A minibinder against a Patescibacteria riboflavin kinase

Target, riboflavin kinase from the Patescibacteria group: MKNKVKNLFVNQKSDNTWLSGEVIRGRGFAKKIKSPTLNFNNPKVLLGQREGVYACFLKINNKTYQGVLYYGPRLILKEKKNIIEIFVFDFNREIYGETVFFRLAGFIREPKNFSDFISLQKQLKQDCSEAIKTLESTKQ

Starting design, a 76-residue minibinder: ELDKLLKKLRKAQKEGDDDGIKKALRDIAEFLKKNPDPEAKKRVVKVLDEWLRKSKNMTHDFFVVAFFEELGFSAD

A model of the two together, with the target as the first chain:
Amino acid sequence: MKNKVKNLFVNQKSDNTWLSGEVIRGRGFAKKIKSPTLNFNNPKVLLGQREGVYACFLKINNKTYQGVLYYGPRLILKEKKNIIEIFVFDFNREIYGETVFFRLAGFIREPKNFSDFISLQKQLKQDCSEAIKTLESTKQ
Amino acid sequence: ELDKLLKKLRKAQKEGDDDGIKKALRDIAEFLKKNPDPEAKKRVVKVLDEWLRKSKNMTHDFFVVAFFEELGFSAD
Repeated sequence: MKNKVKNLFVNQKSDNTWLSGEVIRGRGFAKKIKSPTLNFNNPKVLLGQREGVYACFLKINNKTYQGVLYYGPRLILKEKKNIIEIFVFDFNREIYGETVFFRLAGFIREPKNFSDFISLQKQLKQDCSEAIKTLESTKQ
Repeated sequence: ELDKLLKKLRKAQKEGDDDGIKKALRDIAEFLKKNPDPEAKKRVVKVLDEWLRKSKNMTHDFFVVAFFEELGFSAD
């Protein structure tokens, strides 16, 4: 069972597949918070996908952007479930409630826990650098 | 003023309030930009370190970095 899922999981949704999702916001958030990260309401579009950090393309209002995507667990109260969060390069505006499209372009790393901010910051800067390199070598 | 912002951050963390966390981090980063004080920076890093040790999920990774990178803050 695990061997079958492991093999299929590694190869799933790694090419020209465009997926869509609605950008969501939490309750009680402060107005006019700009955020280059997007959270989606339906992480099940990546069900079976290898958890981790990916390079990705996004289409927002027919304009293409580049980004880094996280697909993996988030502890939410009494349930564990996977989320999709995307850091979008050169993007800084509110689009909550809008539908966006994204496409995975390359796997960067598996999920990782951090115990200090400096290590986290260094890893995410490296993730962004690796994503840019992958995306520049990948045809849109 | 930093103490009040850190208290807001800790409260939002305890309640699992992602939007509150984002706002508190932005306010802290703006405070540090306007008040460049190495001791204040160390206090903020210490609070973030404690949060990361208690948090076992990856959801805070991107928006913590995104807010601090957006405001030009470096932990080093």

All structures and binding outcomes here are computed predictions, not measurements.

The binder starts with helix 4 against a largely hydrophobic site, where its Phe62 meets target Val53, Val68, Leu69, Tyr70, Glu85 and Leu124. Helix 3 lies along target Ser115 to Leu120, and helix 2 reaches target Gly26 and Arg74. Each step mutates the best design so far, and its mutations carry forward only if the prediction improves.

Step 1. With D49L, F67I and F68Y, the target is predicted to find the binder a far looser partner. Binder Asp49 hydrogen-bonds to the backbone of target Phe117, a residue that binder Phe68 also touches, while binder Phe67 only grazes the target. A leucine side chain cannot make that bond, which may contribute, but the variant cannot be placed reliably.

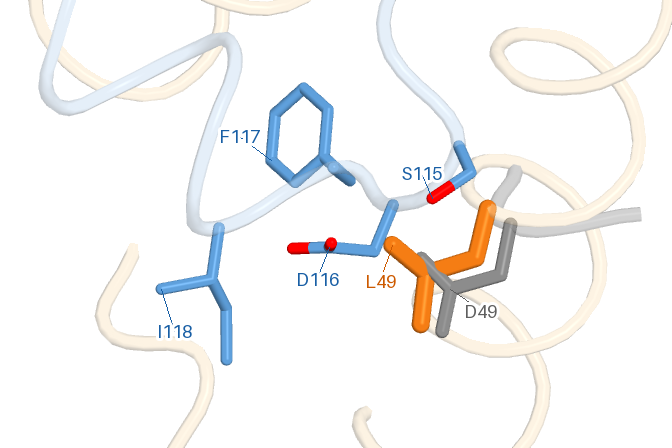
D49L, laid onto the earlier pose near target Asp116 and Phe117, with the old side chain gray, the new one orange and target residues blue. These views use one predicted model apiece and draw its polar contacts as dashes; only those that persist from model to model count as bonds in the text.

Step 2. When V65L and A75N are introduced, the modelled complex is far weaker. Binder Val65 rests against target Leu124, and binder Ala75 against target Phe117, with a backbone hydrogen bond to target Gln121. The larger replacements may crowd this target helix, though their positions are uncertain.

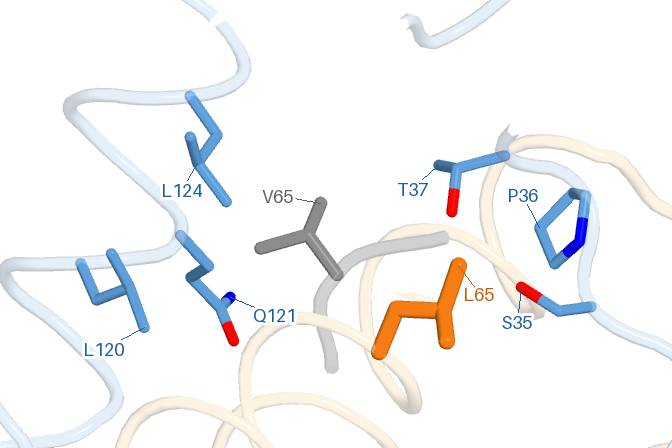
V65L, with target Pro36, Leu120, Gln121 and Leu124.

Step 3. Per the model, F73H with A75S probably lowers affinity sharply. Both sit in the binder's last loop near target Phe117 and Gln121, which binder Phe73 only brushes. No dependable structure emerges, but more polar side chains may suit the target's aromatic ring poorly.

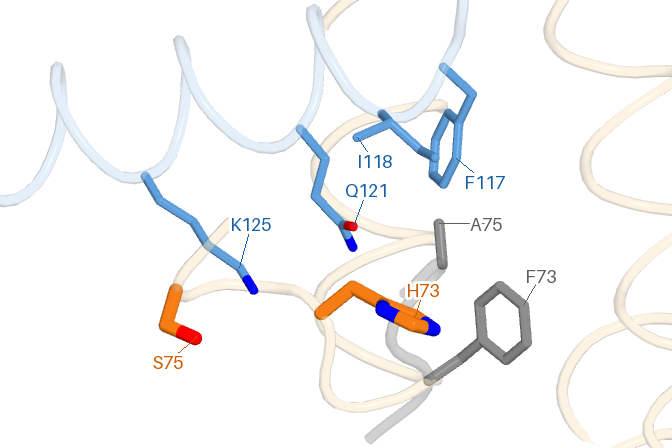
F73H and A75S, laid onto the earlier pose near target Phe117 and Gln121.

Step 4. D49H with K56T: a worse binder, as predicted by the model. The mutations replace the helix 3 aspartate that touches target Asp116 and bonds to Phe117, and a loop lysine that scarcely reaches target Asn113. The new arrangement is too uncertain for contacts to explain the loss.

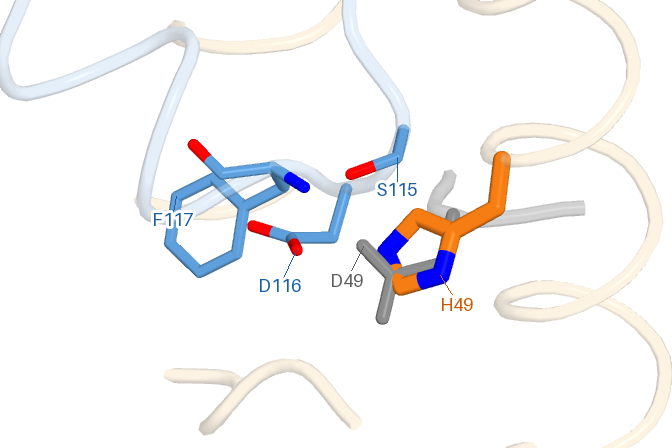
D49H, with target Ser115, Asp116 and Phe117.

Step 5. If L52F and A66G are introduced, the computed verdict is severe impairment. Binder Leu52 nestles among target Ser115, Asp116, Phe117 and Leu120, and binder Ala66 touches target Pro36 and Phe87. The variant has no reliable placement. Phenylalanine may be too bulky, while glycine gives up a methyl group and tends to destabilize helices.

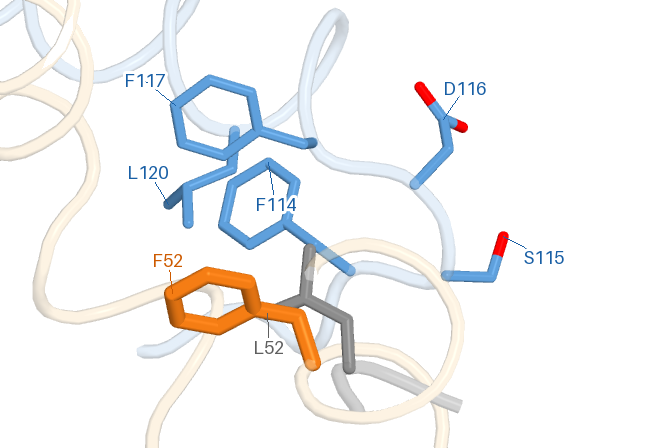
L52F, laid onto the earlier pose near target Asp116, Phe117 and Leu120.

Step 6. Judged against the best design so far, D49N, F63K and E69L confer greatly diminished predicted binding. They remove the charge at binder position 49, a ring that touches target Glu85, and a salt bridge to target Lys125. Without a trustworthy new structure, these losses cannot be weighed separately.

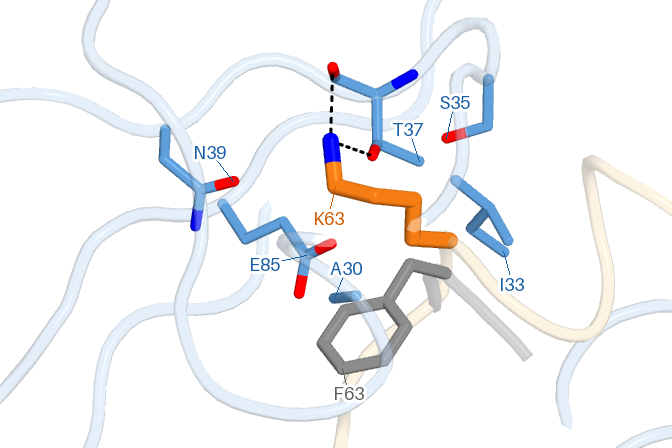
F63K, with target Ile33, Thr37, Asn39 and Glu85.

Step 7. If T59K, E70S and A75R are built in, the target is expected to find a much looser partner. Binder Thr59 lies against target Arg74 and Ile83, binder Glu70 hydrogen-bonds to target Asn92, and binder Ala75 touches target Phe117. In this pose a lysine might be repelled by Arg74, but the variant's own contacts are unresolved.

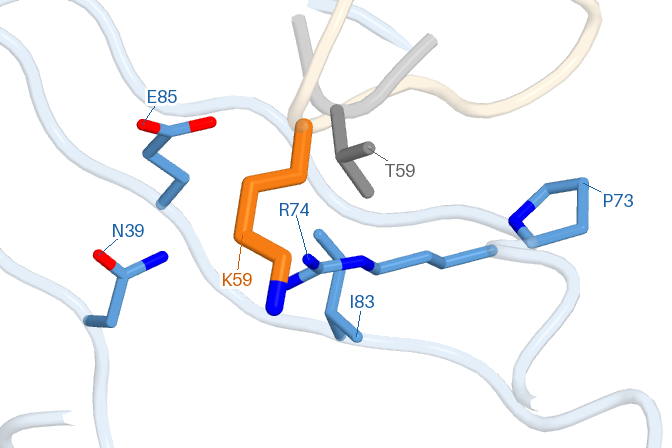
T59K, laid onto the earlier pose near target Arg74, Ile83 and Glu85.

Step 8. When D18W and E70W are introduced, the predicted complex is much weaker and its geometry uncertain. The binder's original carboxylates make a salt bridge with target Arg74 and a hydrogen bond with target Asn92, respectively. Large neutral rings are plausibly poor substitutes beside these polar partners.

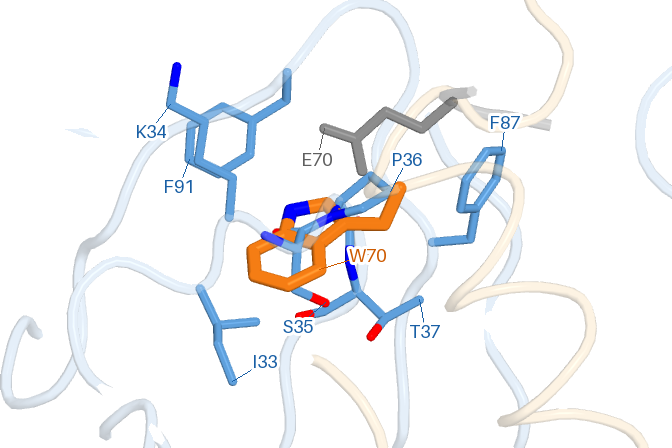
E70W, laid onto the earlier pose near target Lys34, Pro36, Phe87 and Phe91.

Step 9. Per the model, D19N with E70L probably lowers affinity a great deal. Binder Asp19 hydrogen-bonds to the backbone of target Gly26. Asparagine could in principle do likewise, whereas leucine cannot replace the bond from binder Glu70 to target Asn92. No settled pose shows which change matters.

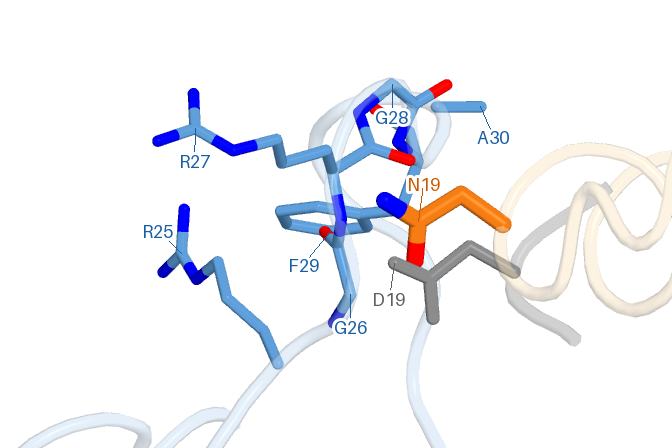
D19N, laid onto the earlier pose near target Arg25, Gly26 and Arg27.

Step 10. D18Q, K56N and M58W: a far worse predicted binder, with no clear placement. Flexible binder Met58 fits among target Tyr70, Pro111, Lys112 and Phe114, where a rigid indole may not. Neutralizing binder Asp18 also forfeits its salt bridge to target Arg74, while binder Lys56 has little contact to lose.

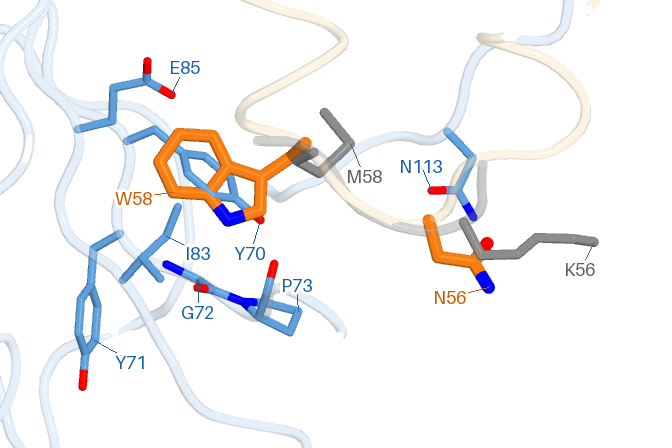
M58W and K56N, laid onto the earlier pose near target Tyr70, Pro73 and Asn113.

Step 11. If D17R and T59R are introduced, the modelled verdict is heavy impairment. Binder position 17 skims target Arg27, and position 59 adjoins target Arg74. Charge repulsion is a reasonable inference, although neither new arginine can be located with confidence. The starting design remains the best design so far.

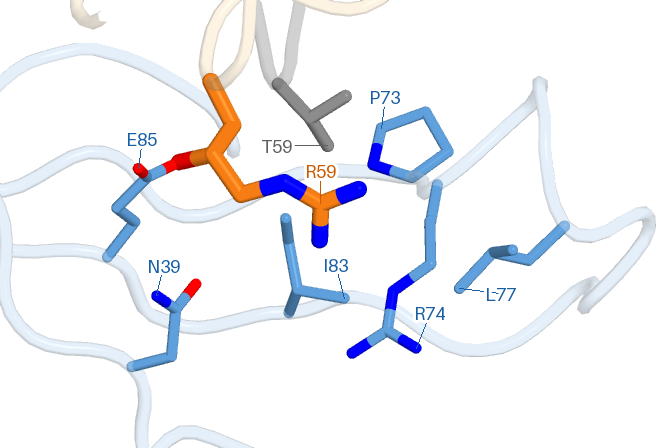
T59R, with target Arg74, Ile83 and Glu85.

Step 12. Judged against the best design so far, D49H, K56T and D61Q confer improved predicted binding, and all three carry forward. The pose shifts. Binder His49 keeps the aspartate's contacts. Binder Thr56 now hydrogen-bonds to target Tyr70 and the Pro73 backbone, and touches target Ile76, Pro111 and Lys112. Binder Gln61 retains the contact with target Leu120, adding one with Phe114 and a hydrogen bond to the Lys112 backbone. Only D61Q separates this variant from step 4, so it makes the difference in this background, perhaps because its longer side chain can donate a hydrogen bond to the target loop.

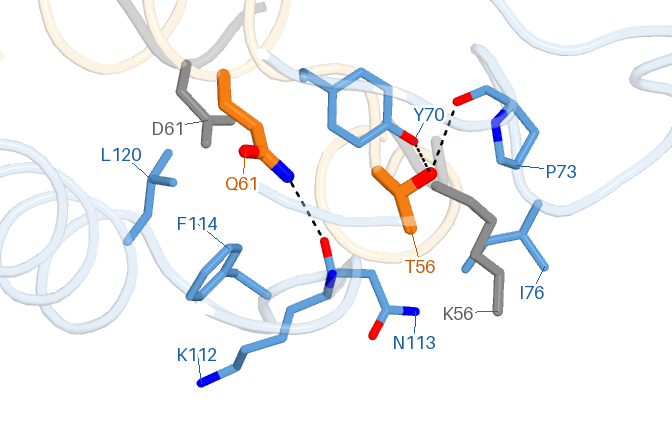
K56T and D61Q, with the old binder laid onto the new pose, near target Tyr70, Pro73, Lys112 and Phe114.

Step 13. With L52I, R53V and F63L, the target is predicted to find a far looser partner. Binder Leu52 and Arg53 both make backbone hydrogen bonds with target Phe114, while binder Phe63 has no persistent contact at this stage. The two beta-branched replacements may distort the end of helix 3, but the variant's pose is too doubtful to confirm it.

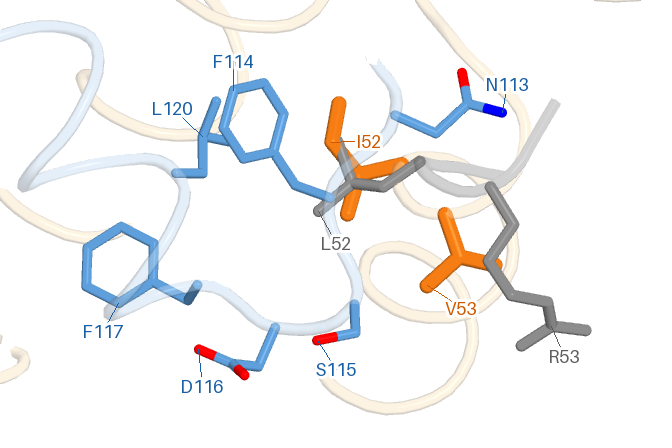
L52I and R53V, with target Asn113, Phe114, Ser115 and Leu120.

Step 14. When G16D and K22A are introduced, the modelled complex is far tighter, and both are kept. Binder Asp16 forms a salt bridge with target Arg74, which the glycine hardly reaches. In helix 2, Lys22 only brushes target Arg27 to Phe29, whereas Ala22 sits against target Lys34. Binder Leu25 and Arg26 also gain contact with target Ile33, and binder Asp18 escapes a like-charge approach to target Glu85. Adding an acid and removing a long cation probably suits this basic surface, though neither mutation is tested alone.

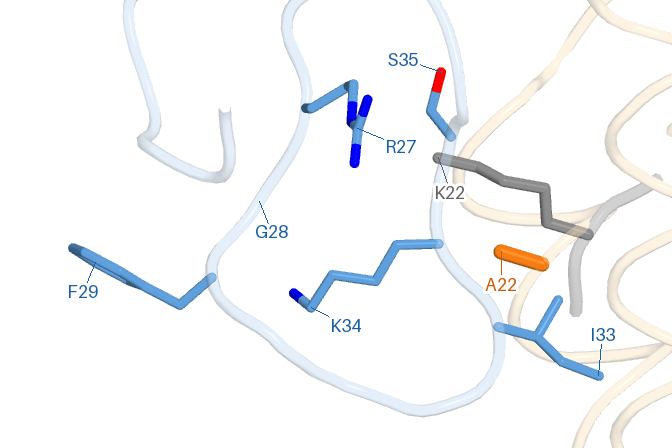
K22A, with target Arg27, Phe29, Ile33 and Lys34.

Step 15. Per the model, Q61N with A66S probably lowers affinity. Binder Asn61 still touches target Leu120 but loses Phe114 and the Lys112 hydrogen bond, suggesting that it is too short. Binder Ser66 gains a bond to the target Lys34 backbone, yet helix 2 loses its salt bridge to target Arg25 and its hydrogen bond to target Ile33. Either mutation could be responsible.

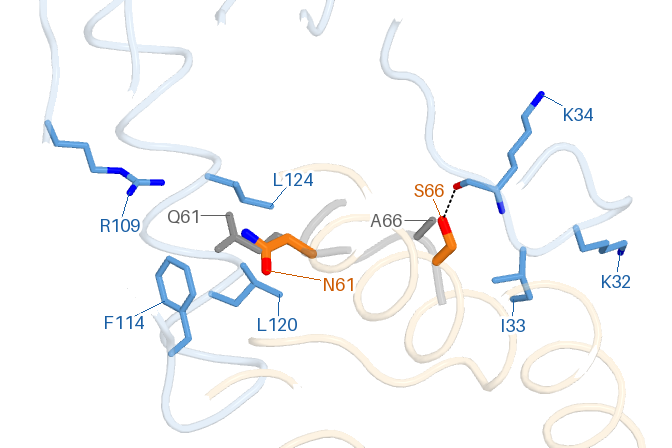
Q61N and A66S, with target Ile33, Lys34, Phe114 and Leu120.

Step 16. M58L with T59K: a better predicted binder, and both carry forward. Binder Leu58 keeps the methionine's contacts with target Val68 and Tyr70 but drops Leu69 and Ile86. Binder Lys59 stays against target Pro36 but loses the threonine's side-chain bonds to target Thr37 and Glu85. Both positions keep backbone bonds to Glu85. These local changes do not explain the gain, which may arise elsewhere: binder Asp18 now engages target Ser35 and Asn39, and binder Asn57 meets target Ile83. T59K also appears in the losing step 7, so its companions or the pose appear to matter.

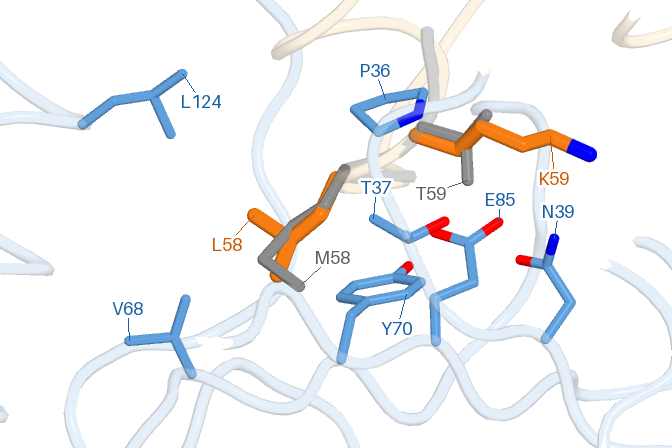
M58L and T59K, with target Pro36, Val68, Tyr70 and Glu85.

Step 17. If R53I, Q61V and F68M are introduced, the computed verdict is severe impairment, with no dependable pose. Binder Arg53 hydrogen-bonds along target Asn113 to Ser115, and binder Phe68 leans on target Phe117. Valine cannot reproduce the bond from binder Gln61 to target Lys112, which fits step 15, but all three mutations may contribute.

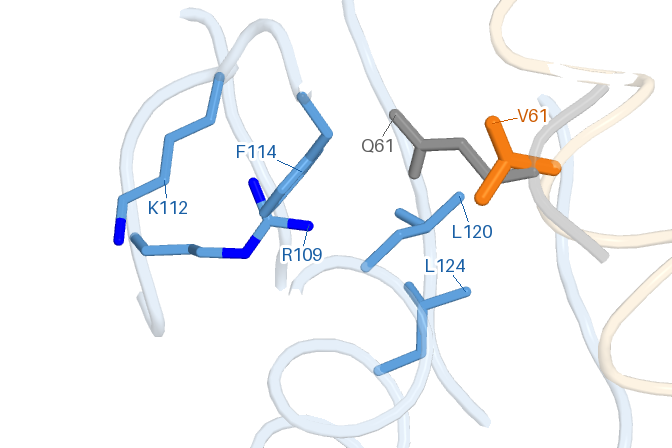
Q61V, with target Lys112, Phe114 and Leu120.

The best design overall comes from step 16 and carries G16D, K22A, D49H, K56T, M58L, T59K and D61Q. It is predicted to bind far better than the start, and its interface is modelled with confidence.

Final design: ELDKLLKKLRKAQKEDDDDGIAKALRDIAEFLKKNPDPEAKKRVVKVLHEWLRKSTNLKHQFFVVAFFEELGFSAD

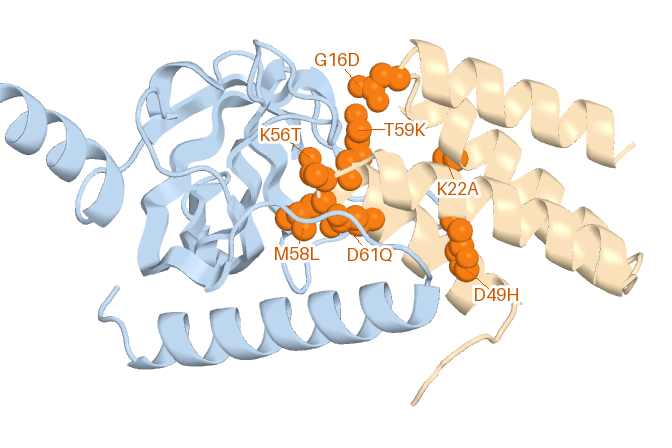
The whole final complex, with the target pale blue, the binder pale orange and side chains that differ from the start as orange spheres.

The predictions favor a hydrophobic face on binder helix 4: Leu58 against target Val68 and Tyr70, Phe62 against target Pro36, Phe87 and Leu124, Phe63 along target Ile33 to Pro36, and Val64, Val65 and Phe68 against target Leu120 or Phe117. Around that face, they favor hydrogen bonds to the target's loop backbones, from a glutamine at binder position 61, a threonine at 56 in company with it, and Leu52 and Arg53 in helix 3. Toward the target's basic Arg25, Lys34 and Arg74, they favor aspartates at binder positions 16, 18 and 19 and a small side chain at 22.

The changes to avoid are shorter side chains at binder position 61, large aromatics at 52 or 58, beta-branching at 52 and 53, and loss of the acids at 18 and 19. Most of these are tried only alongside other mutations, and some only before the pose shifts, so they remain inferences about what this target prefers.